Engineer: The target is a plasmid stabilization protein from Cyanobacteriota: MNTQYLPSFIKDLKALKSTPVFEPIQALVFAEIPNITKFEDIANLKKLKGYENAYRIRLGDYRIGVVFDG

The starting nanobody, numbered sequentially along the chain, is: QVQLVESGGGLVQAGGSLRLSCAASRRSFTYYNAAWFRQAPGKEREFVAKINSDGSSTTYGDSVKGRFTISRDNAEYLVYLQMDSLKPEDTAVYYCAAGTVLSRRNFARNYKYWGQGTQVTVSS

Backbone model:
């Protein structure tokens, strides 16, 4: 799966560098999501109401926003 | 970055019980979903059980449902597999796995981190 990352996301991620959640977010967005064949197989994904193609993935107390355009 | 080490394997008679442990090297492990897979000689790696990061959801392979229980202790960075009513068919190397994506599919490729495995042998 092809992935792209907003500059604002990269900035927010860098701000988490000293936290325990930093490495899990990197694993999720840079390793695991790109390796998924079908977007709909992601079980910890929730569609955001009122938005087309917008979703969130929960990781502990953090939520990562994702836009999926097929 | 997360290292997983399985322990608790060994030889046990059919009908017996065994508890496997998976120890993680990092406190970040509490963000990971965990699973057990097993592989018998000459066979593909088989899904056994999975548990989400906070322990609130578990799923089992059909061949072990009702006999095996997965659990976790996030304070100690441990995942367990309690194996009861063991059969010779349960003989395999058991692997602990971890990933942040919780997939509706139970494929090994869905997990980023893997332990080196622990041997379980069930004699008749």
């Amino acid at each position: 799966m092809n992935t792209q990352y907003l500059p604002s996301f990269i900035k927010d991620l860098k701000a988490l560098k000293s936290t325990p959640v930093f490495e899990p977010i990197q694993a999720l967005v840079f390793a695991e999501i790109p390796n998924i064949t079908k977007f709909e197989d992601i079980a910890n994904l929730k569609k955001l109401k009122g938005y087309e193609n917008a979703y969130r993935i929960r990781l502990g107390d953090y939520r990562i926003g994702v836009v999926f355009d097929g | 970055q997360v290292q997983l080490v399985e322990s608790g394997g060994g030889l046990v008679q059919a009908g017996g019980s065994l508890r496997l442990s998976c120890a993680a090297s990092r406190r970040s492990f509490t963000y990971y979903n965990a699973a057990w897979f097993r592989q018998a000689p000459g066979k593909e790696r088989e899904f056994v059980a999975k548990i989400n990061s906070d322990g609130s959801s578990t799923t089992y392979g059909d061949s072990v449902k009702g006999r095996f229980t997965i659990s976790r202790d996030n304070a100690e960075y441990l995942v367990y597999l309690q194996m009861d009513s063991l059969k010779p068919e349960d003989t395999a190397v058991y692997y602990c796995a971890a990933g942040t994506v919780l997939s509706r599919r139970n494929f090994a490729r869905n997990y980023k981190y893997w332990g080196q495995g622990t041997q379980v042998t069930v004699s008749s």

Analyst: All structures and binding effects here are model predictions, so experiments might show something different.

Engineer: The first round is G99N+K112N in the binder's CDR3. G99 only grazes target E32, while K112 rests against A27, A31 and E32. How would it fare against the starting design?

Analyst: Likely better, so it becomes the template. Both asparagines contact target E32, with N99 hydrogen bonding to it and N112 to N35. Small amides may suit this polar patch, though the gain belongs to the pair.

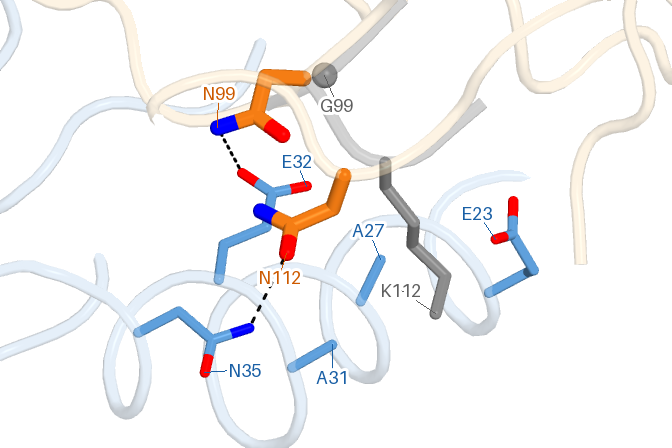
G99N+K112N near target A31, E32 and N35, with old side chains gray, new ones orange and target residues blue. Each close-up shows one of several predicted models, with close polar atoms joined by dashes; the description keeps to bonds found in a majority of the models.

Engineer: In CDR3, V101 nestles against target L28, I36 and I42, and R104 lies along D41 and A43. Would V101D+R104D be expected to raise or lower binding?

Analyst: Lower it sharply, most likely. No reliable binding arrangement emerges. Placing one carboxylate among hydrophobic side chains and another near the target's acidic E40 and D41 could be costly on both counts.

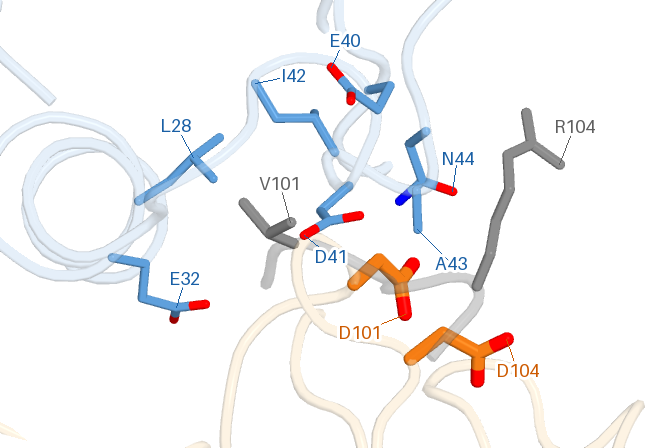
V101D+R104D near target L28, E40, D41 and I42.

Engineer: Binder S103, in the same loop, hardly reaches target D41 and A43. If we make S103M, do we lose predicted affinity?

Analyst: No, we are predicted to gain it, and this becomes the template. M103 lies against target I36, D41 and I42. Its long, flexible side chain probably covers hydrophobic surface that serine leaves exposed.

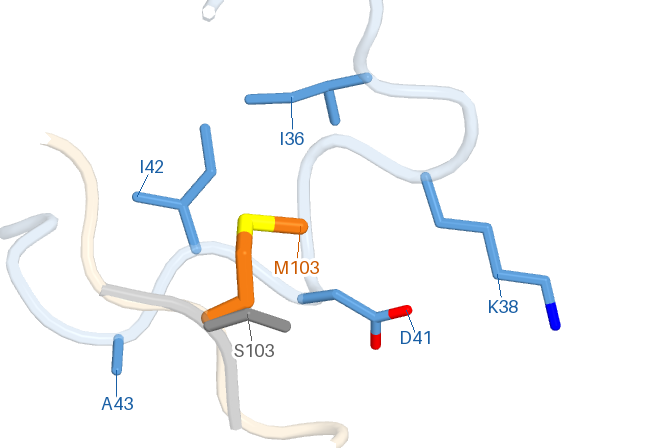
S103M near target I36, D41 and I42.

Engineer: In CDR1, R26 brushes target E23, and Y31 spreads across P20, V21, P24, L59 and G60. How would R26Y+Y31R compare with the template?

Analyst: Likely far worse. Y26 finds no stable partner, and R31 keeps only target P24. A charged chain is probably a poor substitute for a ring on this largely nonpolar patch.

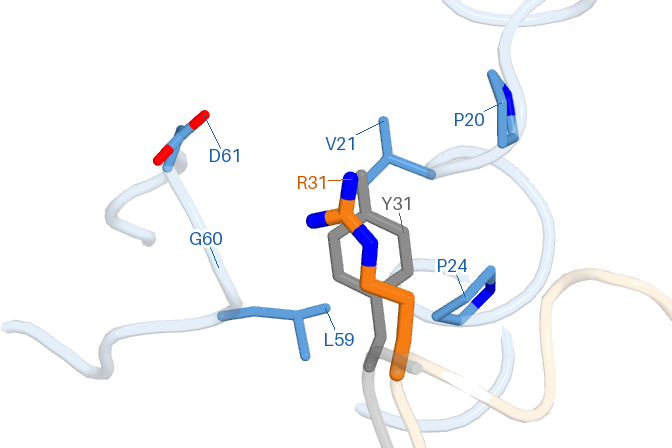
Y31R near target P20, V21, P24 and L59.

Engineer: Next is Y31M+R104F. Y31 covers that patch, while R104 hydrogen bonds to the backbones of target E40 and D41. Is binding expected to rise or fall?

Analyst: Fall, most likely. M31 reaches only target V21 and P24. F104 keeps the D41 backbone bond and touches I42, but loses E40. Reduced coverage at binder position 31 is a plausible cause, though either mutation could contribute.

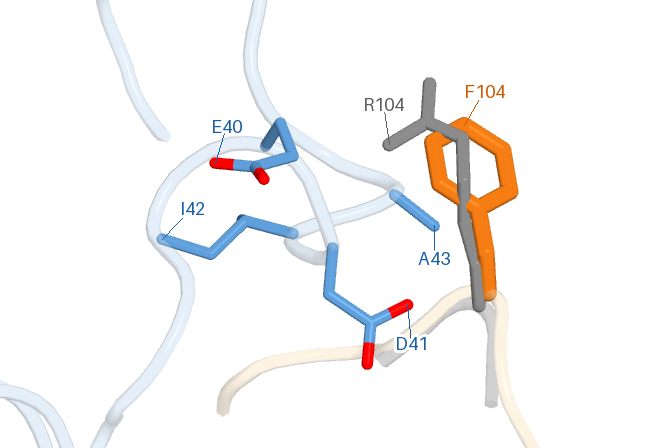
R104F near target E40, D41, I42 and A43.

Engineer: Binder R27 leans on target P20, a partner it shares with Y31. Is R27K+Y31F predicted to cost affinity?

Analyst: No, predicted affinity holds about level, and the template stays. K27 has no lasting contact, but F31 covers the same target residues as tyrosine. The ring seems to matter more than its hydroxyl.

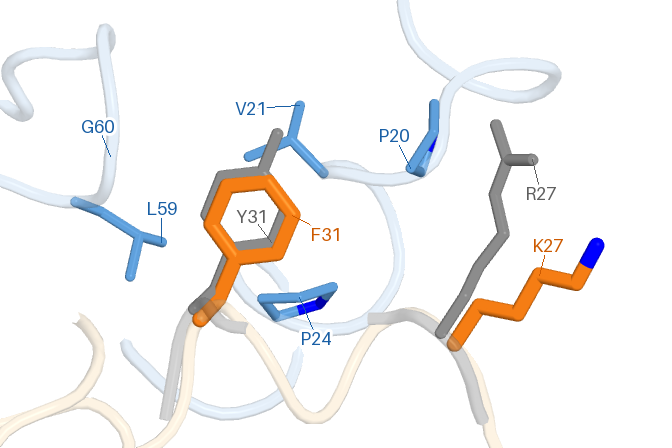
R27K+Y31F near target P20, V21, P24 and L59.

Engineer: How would R104M fare alone? The arginine bonds to target E40's backbone and lies along D41 and A43.

Analyst: Likely on par with the template, which we keep. M104 loses the E40 bond but retains the D41 backbone pairing and the contacts with D41 and A43. The positive charge appears dispensable.

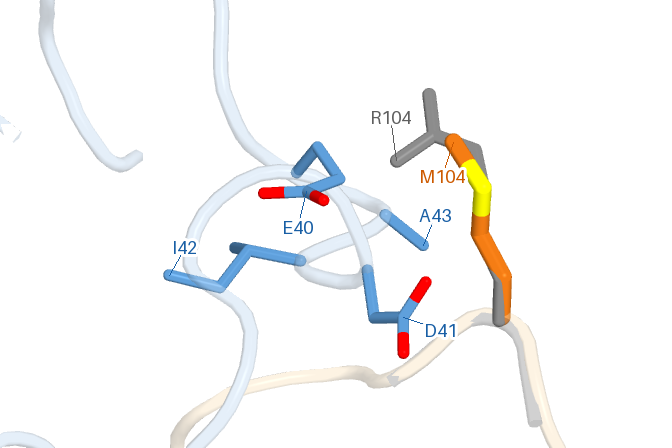
R104M near target E40, D41 and A43.

Engineer: CDR1's S28 hydrogen bonds to target E23, and CDR3's L102 sits against A43 and N44, bonding to both through its backbone. Which way would S28Q+L102H move predicted binding?

Analyst: Down, most likely. Q28 preserves the serine's contacts. H102 keeps its backbone pairing with target A43 but loses the snug fit there and the N44 bond, while binder N99 leaves E32. The polar ring may unsettle the loop.

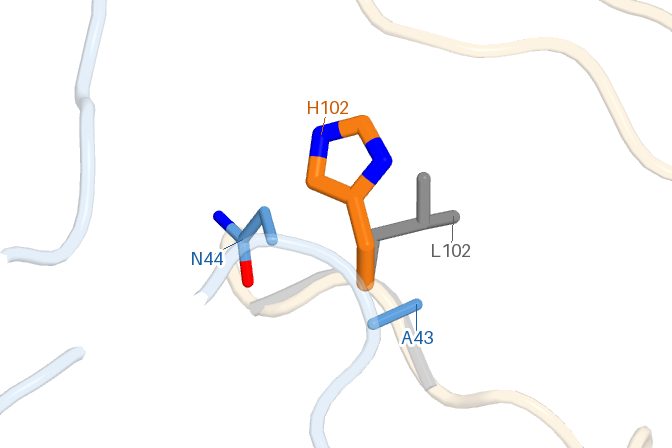
L102H near target A43 and N44.

Engineer: S28 bonds to target E23, and V101 sits among L28, E32, I36 and I42. If we make S28V+V101T, does modelled affinity suffer?

Analyst: Yes, the predicted drop is large. V28 touches target P20 and P24 but cannot hydrogen bond to E23, and binder Y32 loses its bond there too. T101 adds a bond to E32 but gives up L28 and I36. Each site seems to receive the opposite polarity to what suits it.

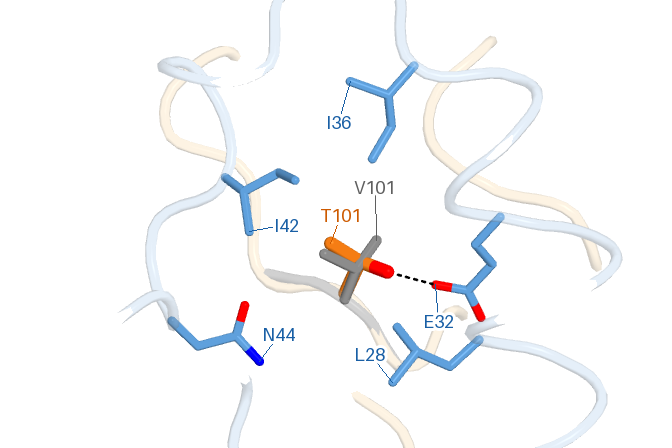
V101T near target L28, E32, I36 and I42.

Engineer: Binder N99 bonds to target E32, M103 covers I36 and I42, and R104 runs along D41. How would N99Y+M103N+R104Y compare?

Analyst: Likely far worse, with no dependable placement on the target. Added bulk at binder position 99 and lost hydrophobic coverage at 103 are both suspects, but this round cannot separate the mutations.

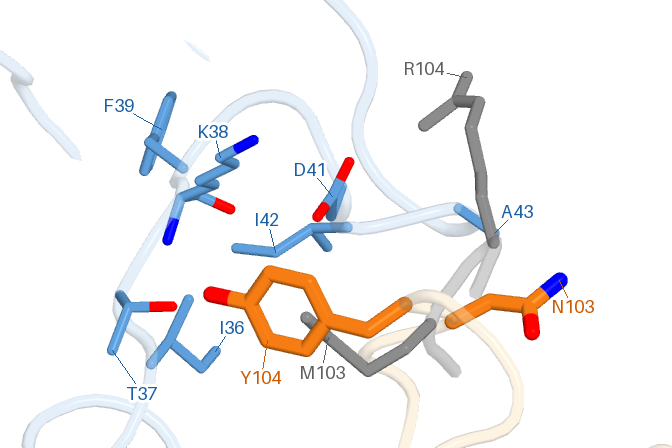
M103N+R104Y, laid onto the template's pose, near target I36, D41 and I42.

Engineer: A34 in CDR1 and S53 in CDR2 have no regular target partners, while L102 sits against A43 and N44. Would A34P+S53D+L102V be predicted to raise or lower binding?

Analyst: Raise it, most likely, giving a new template. D53 forms a salt bridge with target R58, V102 keeps the leucine's contacts, and P34 stays off the target. Binder N99 loses its hydrogen bond to E32. The new charge pair is an appealing explanation, but it is not isolated.

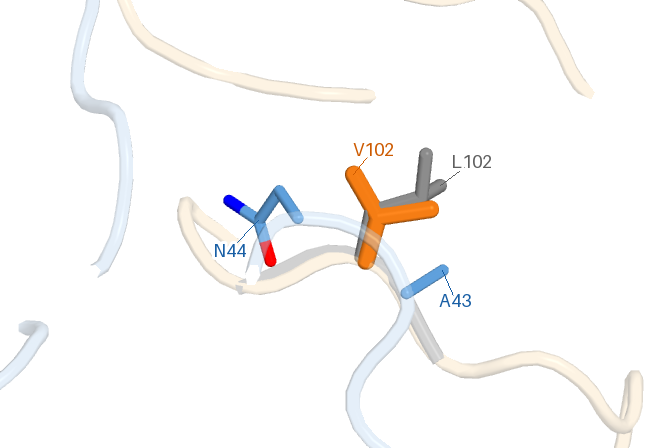
L102V near target A43 and N44.

Engineer: P34A+N99G+N112K restores those starting residues. P34 has no target partner, and both asparagines touch E32. Are we expected to lose affinity?

Analyst: Yes, predicted affinity falls. A34 stays off the target, G99 scarcely reaches E32, and K112 touches only A31. Binder T100 and Y113 also lose contact area on E32. As in the first round, the asparagines seem to help the loop settle around that glutamate.

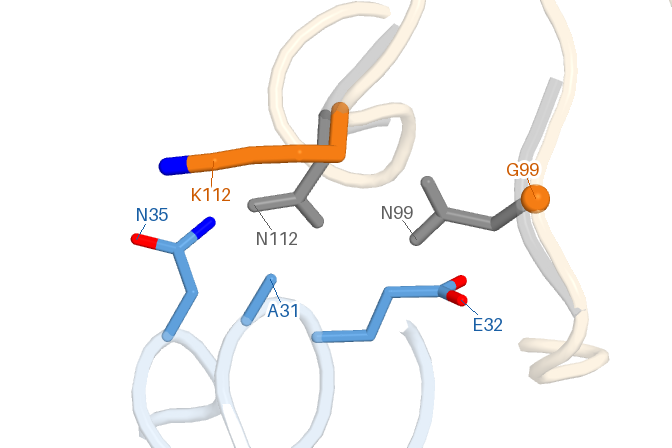
N99G+N112K near target A31, E32 and N35.

Engineer: CDR3's T100 touches target P24 and L59 and hydrogen bonds to E32 and N44. V102 lies against A43 and N44. How would T100S+V102L do?

Analyst: Likely worse than the template. S100 keeps its bonds to target E32 and gains one to P24's backbone, but loses L59. L102 still touches A43 and N44, though neither new residue bonds to N44. Threonine's methyl may help seat the loop.

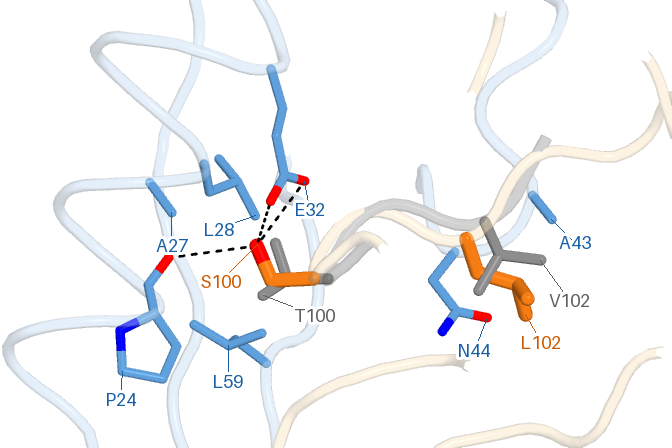
T100S+V102L near target P24, E32, N44 and L59.

Engineer: CDR1's Y32 hydrogen bonds to target E23 and rests on P24. Would Y32R be expected to strengthen or weaken binding?

Analyst: Weaken it greatly, most likely. The model cannot place this binder with confidence. Arginine might seem a natural partner for E23, but charge apparently cannot replace the tyrosine's shape and fit.

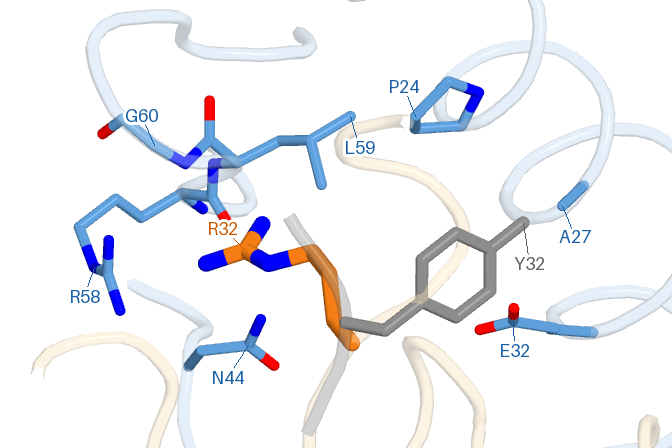
Y32R, laid onto the template's pose, near target P24, A27 and L59.

Engineer: T100 spans target P24, E32 and L59, while M103 covers I36, D41 and I42. Does T100S+M103Y sacrifice computed affinity?

Analyst: Yes, the expected loss is large. S100 touches target L28 but leaves P24 and L59. Y103 keeps only I42, and binder V101 loses L28 and I36. A rigid ring may fit this hydrophobic surface less well than methionine, though the serine could share the blame.

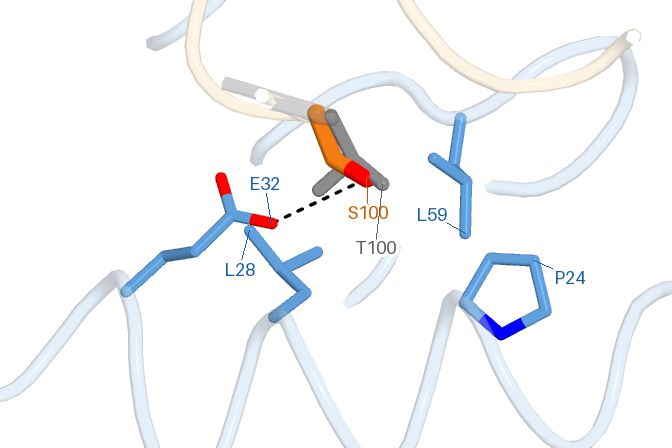
T100S near target P24, L28, E32 and L59.

Engineer: Binder N99 rests against target E32. How would N99P fare?

Analyst: Likely far worse. P99 makes only glancing contact with E32, binder N112 loses that residue, and V101 loses target I36. Proline restricts the backbone and removes its NH, which may distort CDR3.

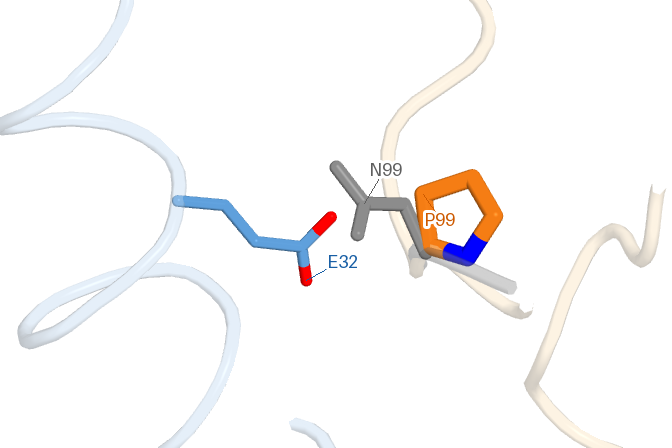
N99P near target E32.

Engineer: At that same position beside target E32, would N99Y be expected to raise or lower binding?

Analyst: Lower it substantially, most likely. Y99 still touches E32, but binder N112 no longer does, and T100 loses its bond to target N44. The ring may crowd its neighbors, so keeping a contact is not enough.

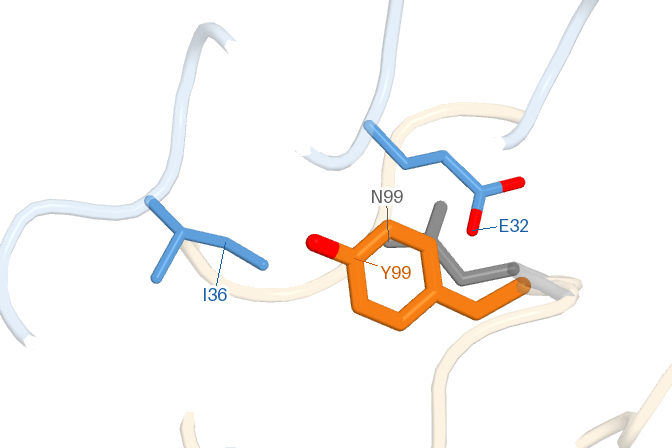
N99Y near target E32 and I36.

Engineer: Y31 covers the patch around target V21 and L59, and Y32 bonds to E23. If we make Y31V+Y32F, do we lose predicted affinity?

Analyst: Yes, a steep fall is predicted, with no trustworthy arrangement of the complex. Valine removes the ring at binder position 31, and phenylalanine removes the hydroxyl at 32. Either loss could be responsible.

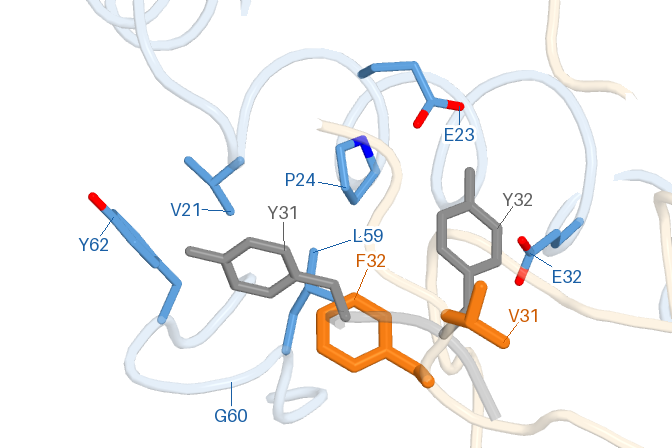
Y31V+Y32F, laid onto the template's pose, near target V21, E23, P24 and L59.

Engineer: Which design comes out best overall?

Analyst: The template from round eleven, carrying A34P+S53D+G99N+L102V+S103M+K112N. It is predicted to bind far better than the start, with a confidently modelled interface. Its sequence is: QVQLVESGGGLVQAGGSLRLSCAASRRSFTYYNPAWFRQAPGKEREFVAKINDDGSSTTYGDSVKGRFTISRDNAEYLVYLQMDSLKPEDTAVYYCAANTVVMRRNFARNYNYWGQGTQVTVSS

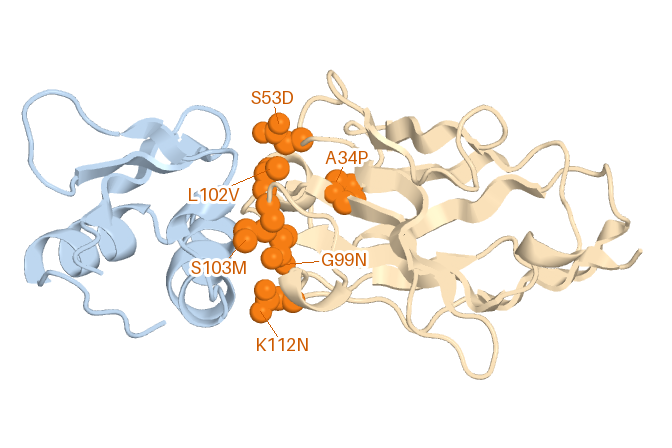
The final complex, with the target pale blue, the binder pale orange and side chains that differ from the start as orange spheres.

Engineer: What does this target want from a binder?

Analyst: In CDR1, the predictions favor an aromatic ring at position 31 over the target's P20, V21, P24 and L59, with tyrosine at 32 and a hydrogen bond donor at 28 facing E23. In CDR2, aspartate at 53 can pair with target R58, though its separate contribution is unknown.

In CDR3, they favor asparagines at 99 and 112 and threonine at 100 around target E32. Valine at 101 and methionine at 103 cover the hydrophobic surface at I36 and I42. An aliphatic residue at 102 and arginine or methionine at 104 maintain backbone pairing with A43 and D41.

They disfavor proline or tyrosine at binder position 99 and arginine at 32. Judging from combined mutations, it is also best to avoid losing the ring at 31, trimming 100 to serine, or putting polar side chains at 101 through 103.